# Fitting a minibinder to a Marinobacter RNA phosphodiesterase

How does a small protein hold on to a surface crowded with positive charge? This site on the RNA 2',3'-cyclic phosphodiesterase from Marinobacter mixes flexible lysines and arginines with phenylalanines and backbone polar groups. Acidic side chains can pair with those charges, but water competes for both partners, and every pairing has to fit the surrounding shape.

All structures and binding outcomes here are computed estimates, untested by experiment.

The target sequence: MPKLFFGLEIPETIKPDLLRVQKPVDGARWQNEQQLHLTLAFLGQVDEHRVALACDLARKVTAPPCELDVRGVGCFGSPDHPKILWAGVTPEQALSELQQSLAAQLISGGFKLKNQPFKPHITLSRFRARAGSVAAMLKAHENTAFGTLPVNDFVLFESTPRPEGSVYTVLERFVLAH

The starting binder, 64 residues long: MLTLKERAEQFLEENGFDVNMLSDDVEFYDGEDGELAYHVFYDGMLYSAIYVYLKNDEFVKIER

Predicted complex (target, then binder):
């Protein structure tokens, strides 16, 4: 069963600055250039026959294109016991219409989604248990500007596990229209 | 014969986790008493990691 999520691709123009955040931290599992993305909706494992349904629902999404400023570094977990290090986007609300429309369509088709606040972010690293602190990195990058993320489309990703990390493959692209 | 990943997923399921919603970002197991970590995505947003502990080839603990 393929593992799927909807998300945004990261422009090549901003990837170098995102990758430059990387520094040695115990237990860090840094994302590489091909792994950077912004998740809109995580579907998990999906039966093969339901992939076409997910795409049909995504085609019904209505939201305006927008433009995000990729800025600042935060973490999930705590600075001294991090779970995820991420780059933020502003304004976060610019993605609300897109995310809400997509979530509503997917739920209408019987997909299960978590009822949690949407926090848009670009994962830079995941961490093993008992990882080192990221407090210095958070302070250093509190207001770092990484560049612009134009949102003119979104994509369906397949996540494929590999020994060296997950590979994300674009299965379909959904262009936003006014 | 189940893989170590499949055994860990079974253990998580028995403890109330929805294994279909787990990410593929699985930390390497590298020893008999090593650590397994599964990153869990809930709707693509939040958590983070669930750490599954193995001791003497028996799953003994889940940590969030």
């Amino acid at each position: 069963m393929p593992k799927l999520f909807f998300g945004l691709e990261i422009p090549e123009t901003i990837k170098p600055d995102l990758l430059r955040v990387q520094k040695p931290v115990d237990g860090a599992r840094w994302q590489n250039e091909q792994q950077l993305h912004l998740t809109l909706a995580f579907l998990g494992q999906v039966d093969e026959h339901r992939v076409a349904l997910a795409c049909d629902l995504a085609r019904k999404v209505t939201a305006p294109p927008c433009e995000l400023d990729v800025r600042g570094v935060g973490c999930f977990g705590s600075p001294d016991h991090p779970k995820i290090l991420w780059a933020g986007v502003t304004p976060e609300q610019a993605l609300s219409e897109l995310q809400q429309s997509l979530a509503a369509q997917l739920i209408s088709g019987g997909f299960k989604l978590k009822n949690q606040p949407f926090k848009p972010h670009i994962t830079l690293s995941r961490f093993r248990a008992r990882a080192g602190s990221v407090a210095a990195m958070l302070k250093a990058h509190e207001n770092t500007a990484f560049g612009t993320l134009p949102v003119n489309d979104f994509v369906l990703f397949e996540s494929t596990p590999r020994p060296e990390g997950s590979v994300y493959t674009v299965l379909e692209r959904f262009v936003l229209a006014h | 014969m189940l893989t170590l990943k499949e055994r860990a997923e079974q253990f998580l399921e028995e403890n109330g986790f929805d294994v279909n919603m787990l990410s593929d970002d699985v930390e390497f197991y590298d020893g008999e008493d090593g650590e397994l970590a599964y990153h869990v995505f809930y709707d693509g947003m939040l958590y983070s990691a669930i750490y599954v502990y193995l001791k003497n080839d028996e799953f003994v603990k889940i940590e969030r």

Each candidate is compared with the parent sequence, meaning the best design so far. Replacements are always in the binder.

## E35Y

Binder E35 sits in a loop and forms a salt bridge with target R130. True or false: E35Y and the parent sequence are predicted to bind about equally?

False; the candidate is predicted to bind worse. The model cannot place it reliably on the target. Tyrosine has no negative charge to offer R130, so losing the salt bridge is a plausible cause.

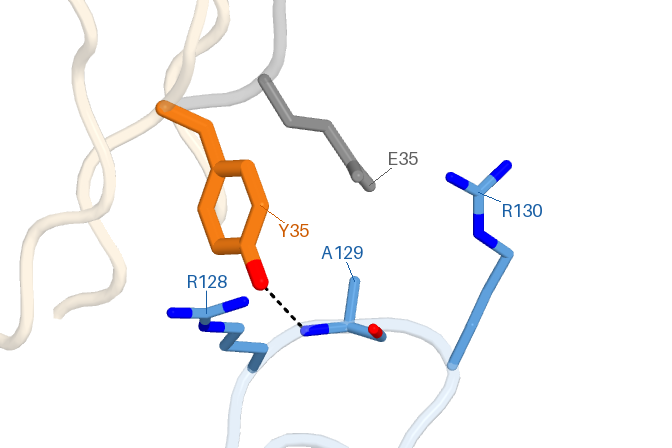
E35Y near target R128, A129 and R130, with the old side chain gray, the new one orange and target residues blue. In every panel, a dashed line is a polar contact in that particular model; the text goes by what most predictions agree on, which may be fewer bonds.

## S23D+D24E

In another binder loop, the S23 backbone hydrogen-bonds to target K3. Binder D24 forms a salt bridge with that lysine, rests against target P161 and hydrogen-bonds to target S159. How does S23D+D24E affect the computed favorability of binding?

It is essentially unaffected. Binder D23 lies against target F42 and pairs with target R126, while the longer E24 only brushes its surroundings. A gain at one position may offset a loss at the other. The parent sequence stays.

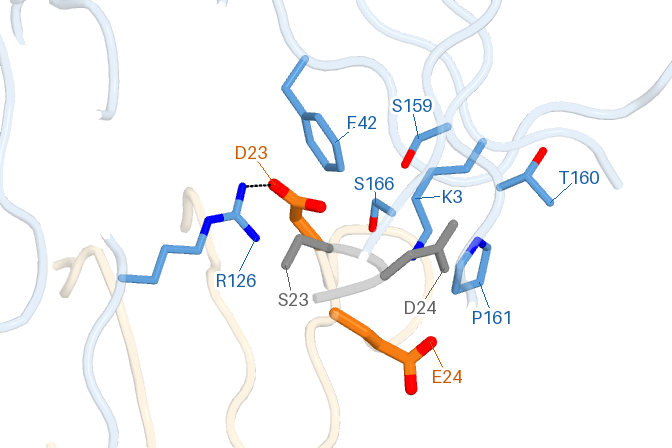
S23D+D24E among target K3, F42, R126, S159, P161 and S166.

## E27M+E35V

Binder E27, on the first strand, lies against target R29 and R128 and forms a salt bridge with the latter. Binder E35 pairs with target R130. Is E27M+E35V expected to bind less well than the parent sequence?

Yes, less well, and no dependable binding arrangement emerges. Both acids become nonpolar beside a cluster of arginines. Since replacing E35 alone was already harmful, this says little about position 27.

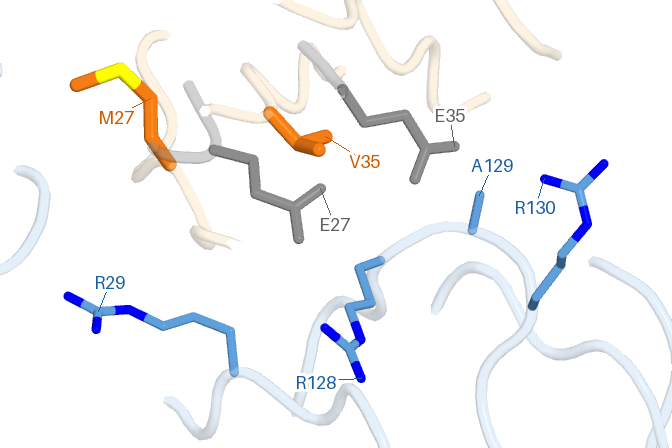
E27M+E35V beside target R29, R128, A129 and R130.

## M21D+S48W

Binder loop residue M21 rests on target F42 and L43, while binder S48 hydrogen-bonds to target K83. Would switching to M21D+S48W improve our hit?

No, it is a predicted setback, with the binder's position left uncertain. Aspartate may suit methionine's hydrophobic neighbors poorly, and tryptophan is far bulkier than serine, but either change could be responsible.

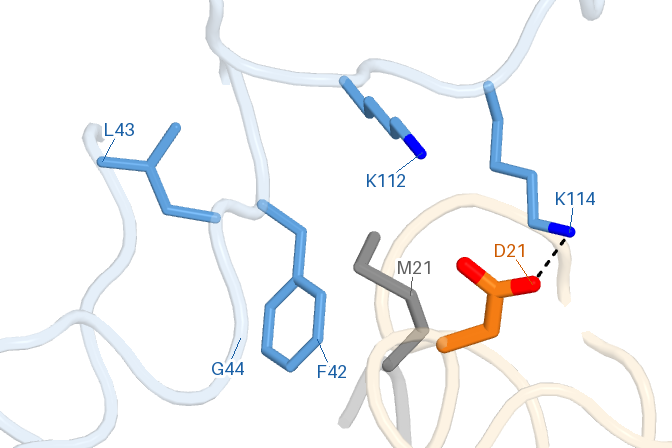
M21D near target F42, L43, G44, K112 and K114.

## D43V+S48Y

Binder D43, in the loop after the second strand, leans on target K114, and binder S48 has its hydrogen bond to target K83. True or false: D43V+S48Y and the parent sequence bind about equally in the model?

True, about equally. The binder shifts, leaving V43 grazing target K114 and Y48 grazing target Q116. Binder M21 reaches target K114, and binder D25 gains hydrogen bonds to target Y168 and the S166 backbone. These gains may balance contacts lost at target R126 and R128. Neither replacement is kept.

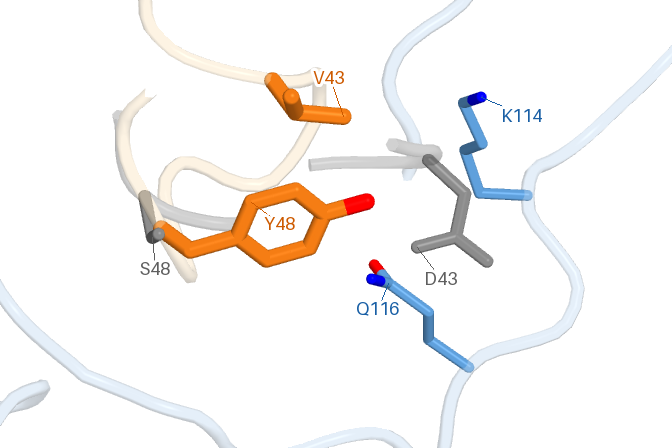
D43V+S48Y with target K114 and Q116, the old binder laid onto the new pose.

## D25S+E35I

These binder loop acids both form salt bridges, D25 with target R126 and E35 with target R130. What does D25S+E35I do to the predicted favorability of binding?

It goes down, and the model finds no convincing complex. Neither serine nor isoleucine can balance an arginine's charge. This fits the earlier losses at position 35, without establishing how much D25 matters.

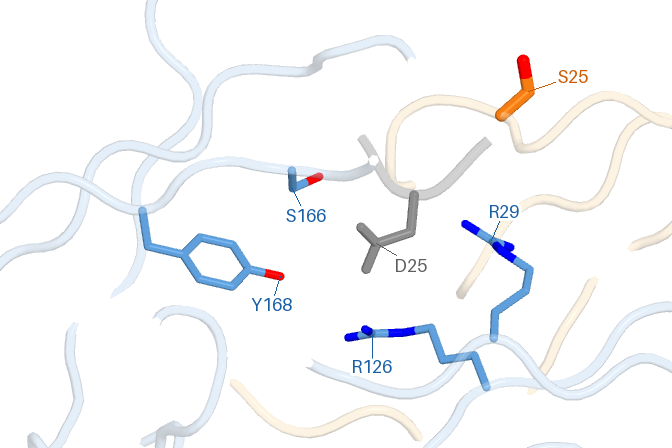
D25S near target R29, R126, S166 and Y168, with the candidate laid onto the earlier design's pose.

## A49D

On the binder's third strand, A49 makes a backbone hydrogen bond to target K83. Does the model have A49D binding less well than the parent sequence?

Yes, less well, with no trustworthy placement. An acid near a lysine sounds attractive, but the existing bond uses the binder's backbone. A larger side chain may disturb the close approach that bond requires.

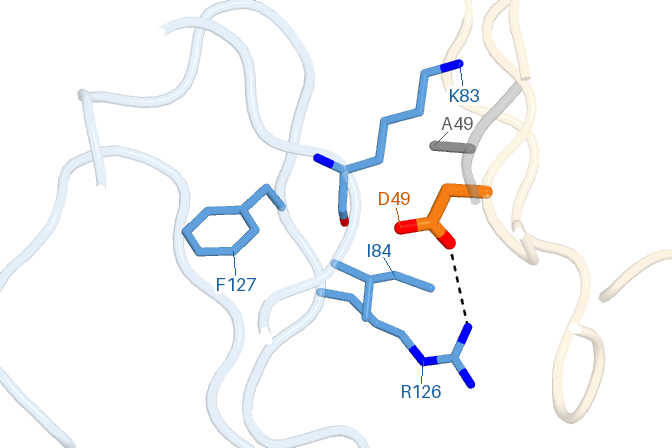
A49D beside target K83, I84, R126 and F127.

## D24N+Y53D

Binder D24 engages target K3, S159 and P161, and binder Y53, on the third strand, hydrogen-bonds to target R130. Would D24N+Y53D be a step up from the parent sequence?

No, the prediction is a step down, and the bound arrangement is unresolved. Asparagine gives up the charge that paired with target K3, while aspartate lacks tyrosine's reach. Either could explain the loss.

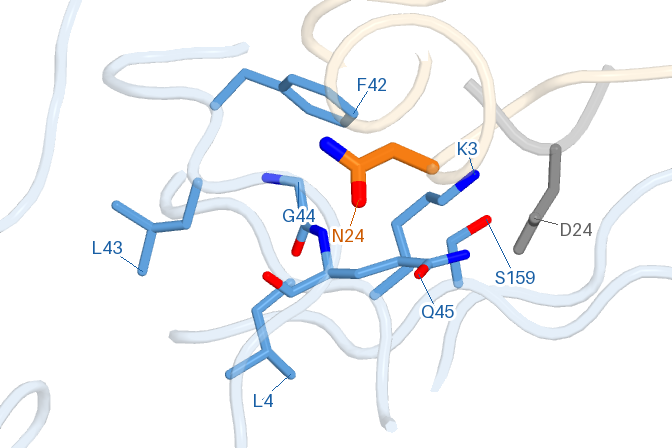
D24N near target K3, F42, Q45 and S159, with the candidate laid onto the earlier design's pose.

## A49T

Threonine puts a neutral, branched side chain at binder A49, whose backbone bonds to target K83. True or false: A49T is expected to bind about as well as the parent sequence?

False; it is expected to bind worse, again without a reliable placement. Because charged and neutral replacements both suffer, limited room is a likelier explanation than charge alone.

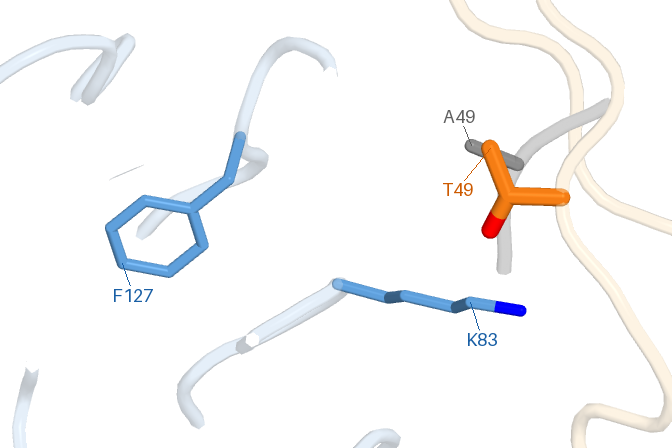
A49T next to target K83 and F127.

## L46G

Binder loop residue L46 makes only glancing contact with target F76 and I84. How does L46G affect the modeled favorability of binding?

It goes up by a large margin. The binder settles into a different position, with the G46 backbone hydrogen-bonded to target H121. Binder V19 gains a backbone bond to target K3, and binder N20 now rests on target G44 and rearranges its bond to target Q45. Binder M21 leaves target L43, and binder D24 loses its salt bridge to target K3.

Glycine takes little space and allows backbone angles that leucine disfavors, which probably lets the loop fit more closely. L46G becomes the parent sequence.

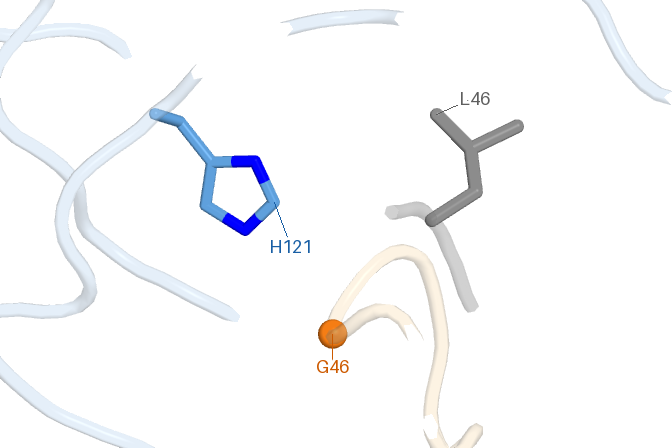
L46G with target H121, the old binder laid onto the new pose.

## D24L+R64Q

Binder D24 now hydrogen-bonds to target S159 and S166 and also touches target K3 and P161. The backbone of the binder's terminal R64 bonds to target K83. Is D24L+R64Q predicted to bind less well?

Yes, less well. Binder L24 merely skims target P161 and S166, and Q64 hardly reaches target K83. Leucine's side chain cannot hydrogen-bond to the serines, a likely cost, although R64Q may contribute too.

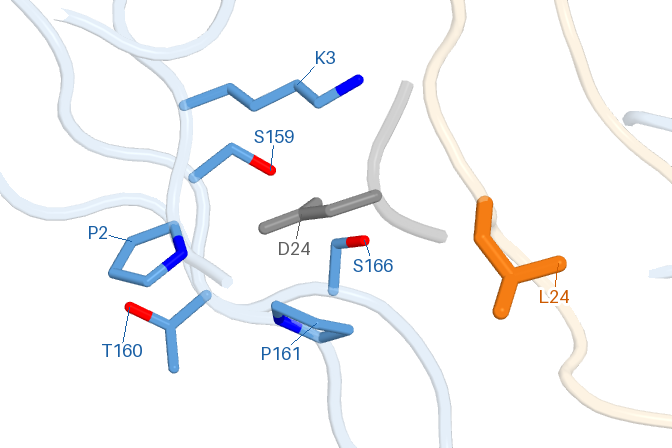
D24L among target K3, S159, P161 and S166.

## D24E

This candidate keeps the charge of binder D24, the partner of target S159 and S166, and lengthens it by one carbon. Would adopting D24E improve our hit?

No, it is a computed setback. Binder E24 sits loosely near target K3, R126 and S166 without the serine bonds, and binder N20 loses its hold on target G44 and Q45. Aspartate's length seems to matter. The earlier tie involving D24E had a different parent and included S23D, which may have compensated.

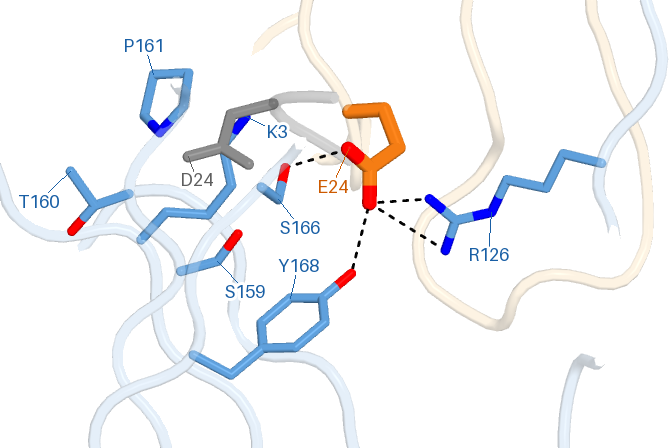
D24E among target K3, R126, S159, P161, S166 and Y168.

## G44M

Binder G44, in the same loop as G46, lightly touches target T39 and F42. True or false: G44M and the parent sequence have about equal predicted binding?

False; the candidate is predicted to bind worse. Methionine does nestle against target F5 and F42, but binder D24 loses its packing against target S159. The new hydrophobic contact may come at the price of straining a loop that benefits from glycine.

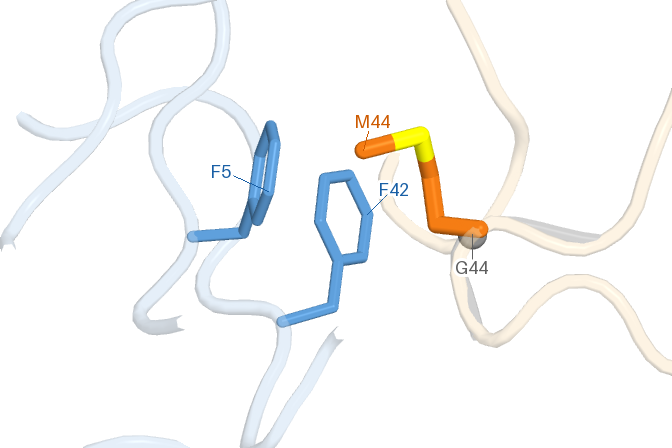
G44M beside target F5 and F42.

## E27Q+A37P

In the current parent, binder E27 lies against target R29 and forms a salt bridge with it. Binder loop residue A37 has no lasting target contact. How does E27Q+A37P change the computed favorability of binding?

It goes up. Binder Q27 stays against target R29 and hydrogen-bonds to the target P163 backbone, while P37 still makes no stable contact. Binder D25 gains packing against target R126, and binder E35 regains its salt bridge with target R130. Binder Y51 leaves target R128, and binder R64 loses its bond to target K83.

Glutamine can donate a hydrogen bond where charged glutamate cannot, and proline may stiffen its loop, but their contributions cannot be separated. Both join L46G in the parent sequence.

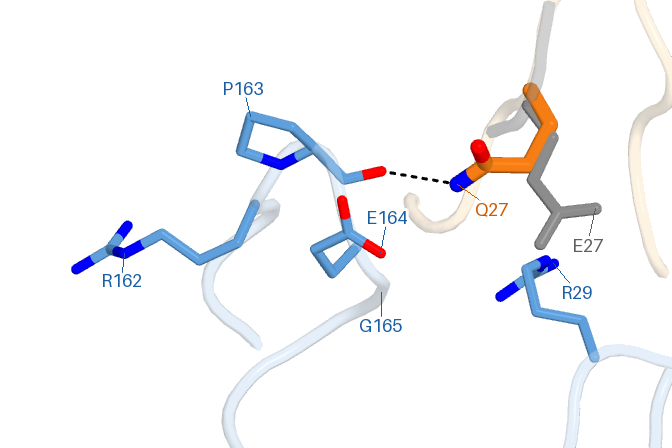
E27Q near target R29, R162, P163, E164 and G165.

## M21Y

Binder M21 now lies against target F42 and K114. Is M21Y expected to bind less well than the parent sequence?

No, about as well. Tyrosine rests on target L113 and K114, and binder N20 gains a bond to the target L43 backbone, while binder D18 loses its salt bridge with target K112. The exchange appears roughly even, so methionine stays.

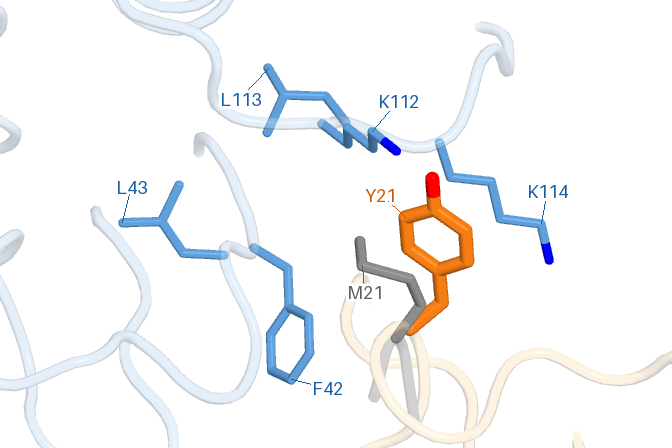
M21Y among target F42, L43, K112, L113 and K114.

## L22Y+Y47A

The backbone of binder L22 bonds to target K3. Binder loop residue Y47 sits against target F76, Q116, K119 and H121 and hydrogen-bonds to the target's backbone at P117 and K119. Would moving to L22Y+Y47A improve our hit?

No, it is predicted to be a lateral change. Binder Y22 keeps the backbone bond, A47 only grazes target F76, I84 and Q116, and binder Y51 gains contact with target K83. The contacts do not explain why losing so much at position 47 costs so little. The parent sequence stands.

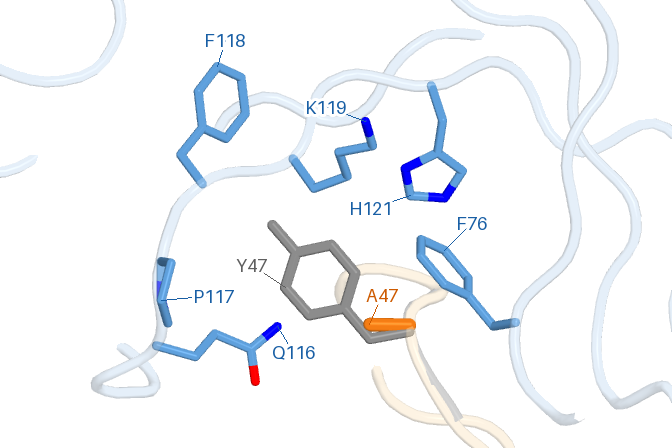
Y47A among target F76, Q116, P117, F118, K119 and H121.

## A49N

Binder A49 now rests against target K83 as well as bonding to it through the backbone. True or false: A49N matches the parent sequence in modeled binding?

False; the model has it binding worse. Asparagine stays against target K83 and hydrogen-bonds to the target's backbone at K83 and F127. Those bonds may not repay the cost of fitting a larger polar group here, consistent with the aspartate and threonine results.

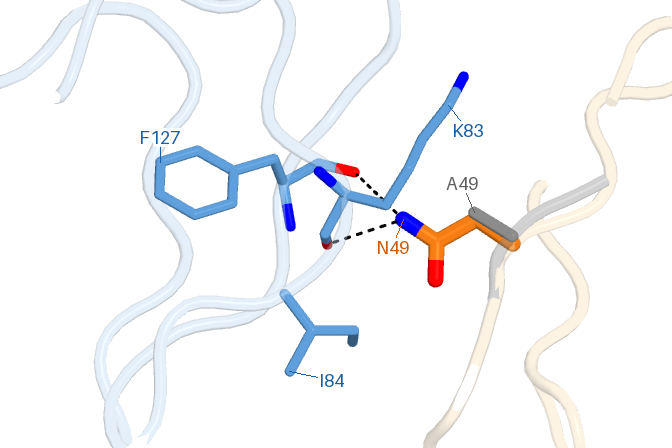
A49N beside target K83, I84 and F127.

## D18L+V40F

Binder loop residue D18 forms a salt bridge with target K112, and binder V40, on the second strand, just reaches target F127. What happens to the predicted favorability of binding with D18L+V40F?

It goes down sharply. Binder L18 makes no lasting contact, while F40 presses against target F127 and R128. Binder Q27 gains a bond to target R29, but binder D24 abandons target S159 and S166 for a salt bridge with target K3. The bulky ring may push the interface out of alignment, and losing the D18 charge may also hurt.

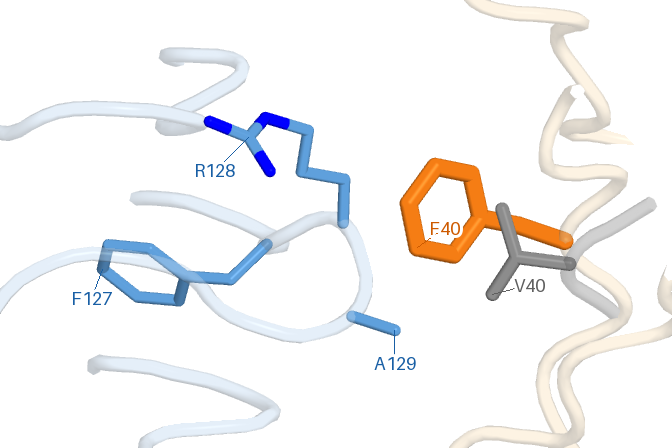
V40F against target F127, R128 and A129.

## What this target wants

The best design is L46G+E27Q+A37P. It has a confidently modeled interface and is predicted to bind far better than the starting binder.

Its sequence: MLTLKERAEQFLEENGFDVNMLSDDVQFYDGEDGELPYHVFYDGMGYSAIYVYLKNDEFVKIER

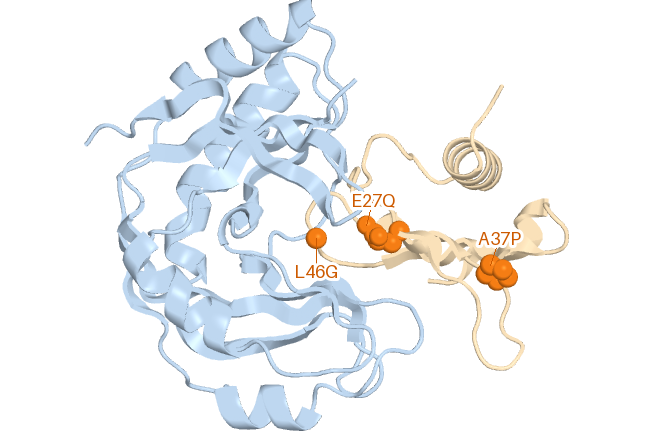
The final complex, with the target pale blue, the binder pale orange and side chains that differ from the start as orange spheres.

The predictions favor small residues at several binder positions: glycine at 46, whose backbone meets target H121, glycine at 44, and alanine at 49 against target K83. Around them, binder M45 covers target T39 through F42 and F118, and binder Y42 lies on target I84 and R126, although neither was varied. Binder Y47 also makes extensive contact, yet alanine was tolerated there alongside L22Y. Position 21 accepts methionine or tyrosine.

Among polar residues, the predictions favor a short aspartate at binder position 24 for target S159 and S166, and glutamate at 35 for target R130. Binder D18 pairs with target K112 and binder D25 with target R29 and R126, though each was replaced only alongside another change. Glutamine at 27, reaching the target P163 backbone, is favored together with proline at 37.

The models argue against enlarging binder positions 44 or 49, lengthening D24, removing the charge at 35, or combining D18L with V40F. Even on this positively charged surface, an acid seems to help only where it fits, and an extra contact may cost more than it returns.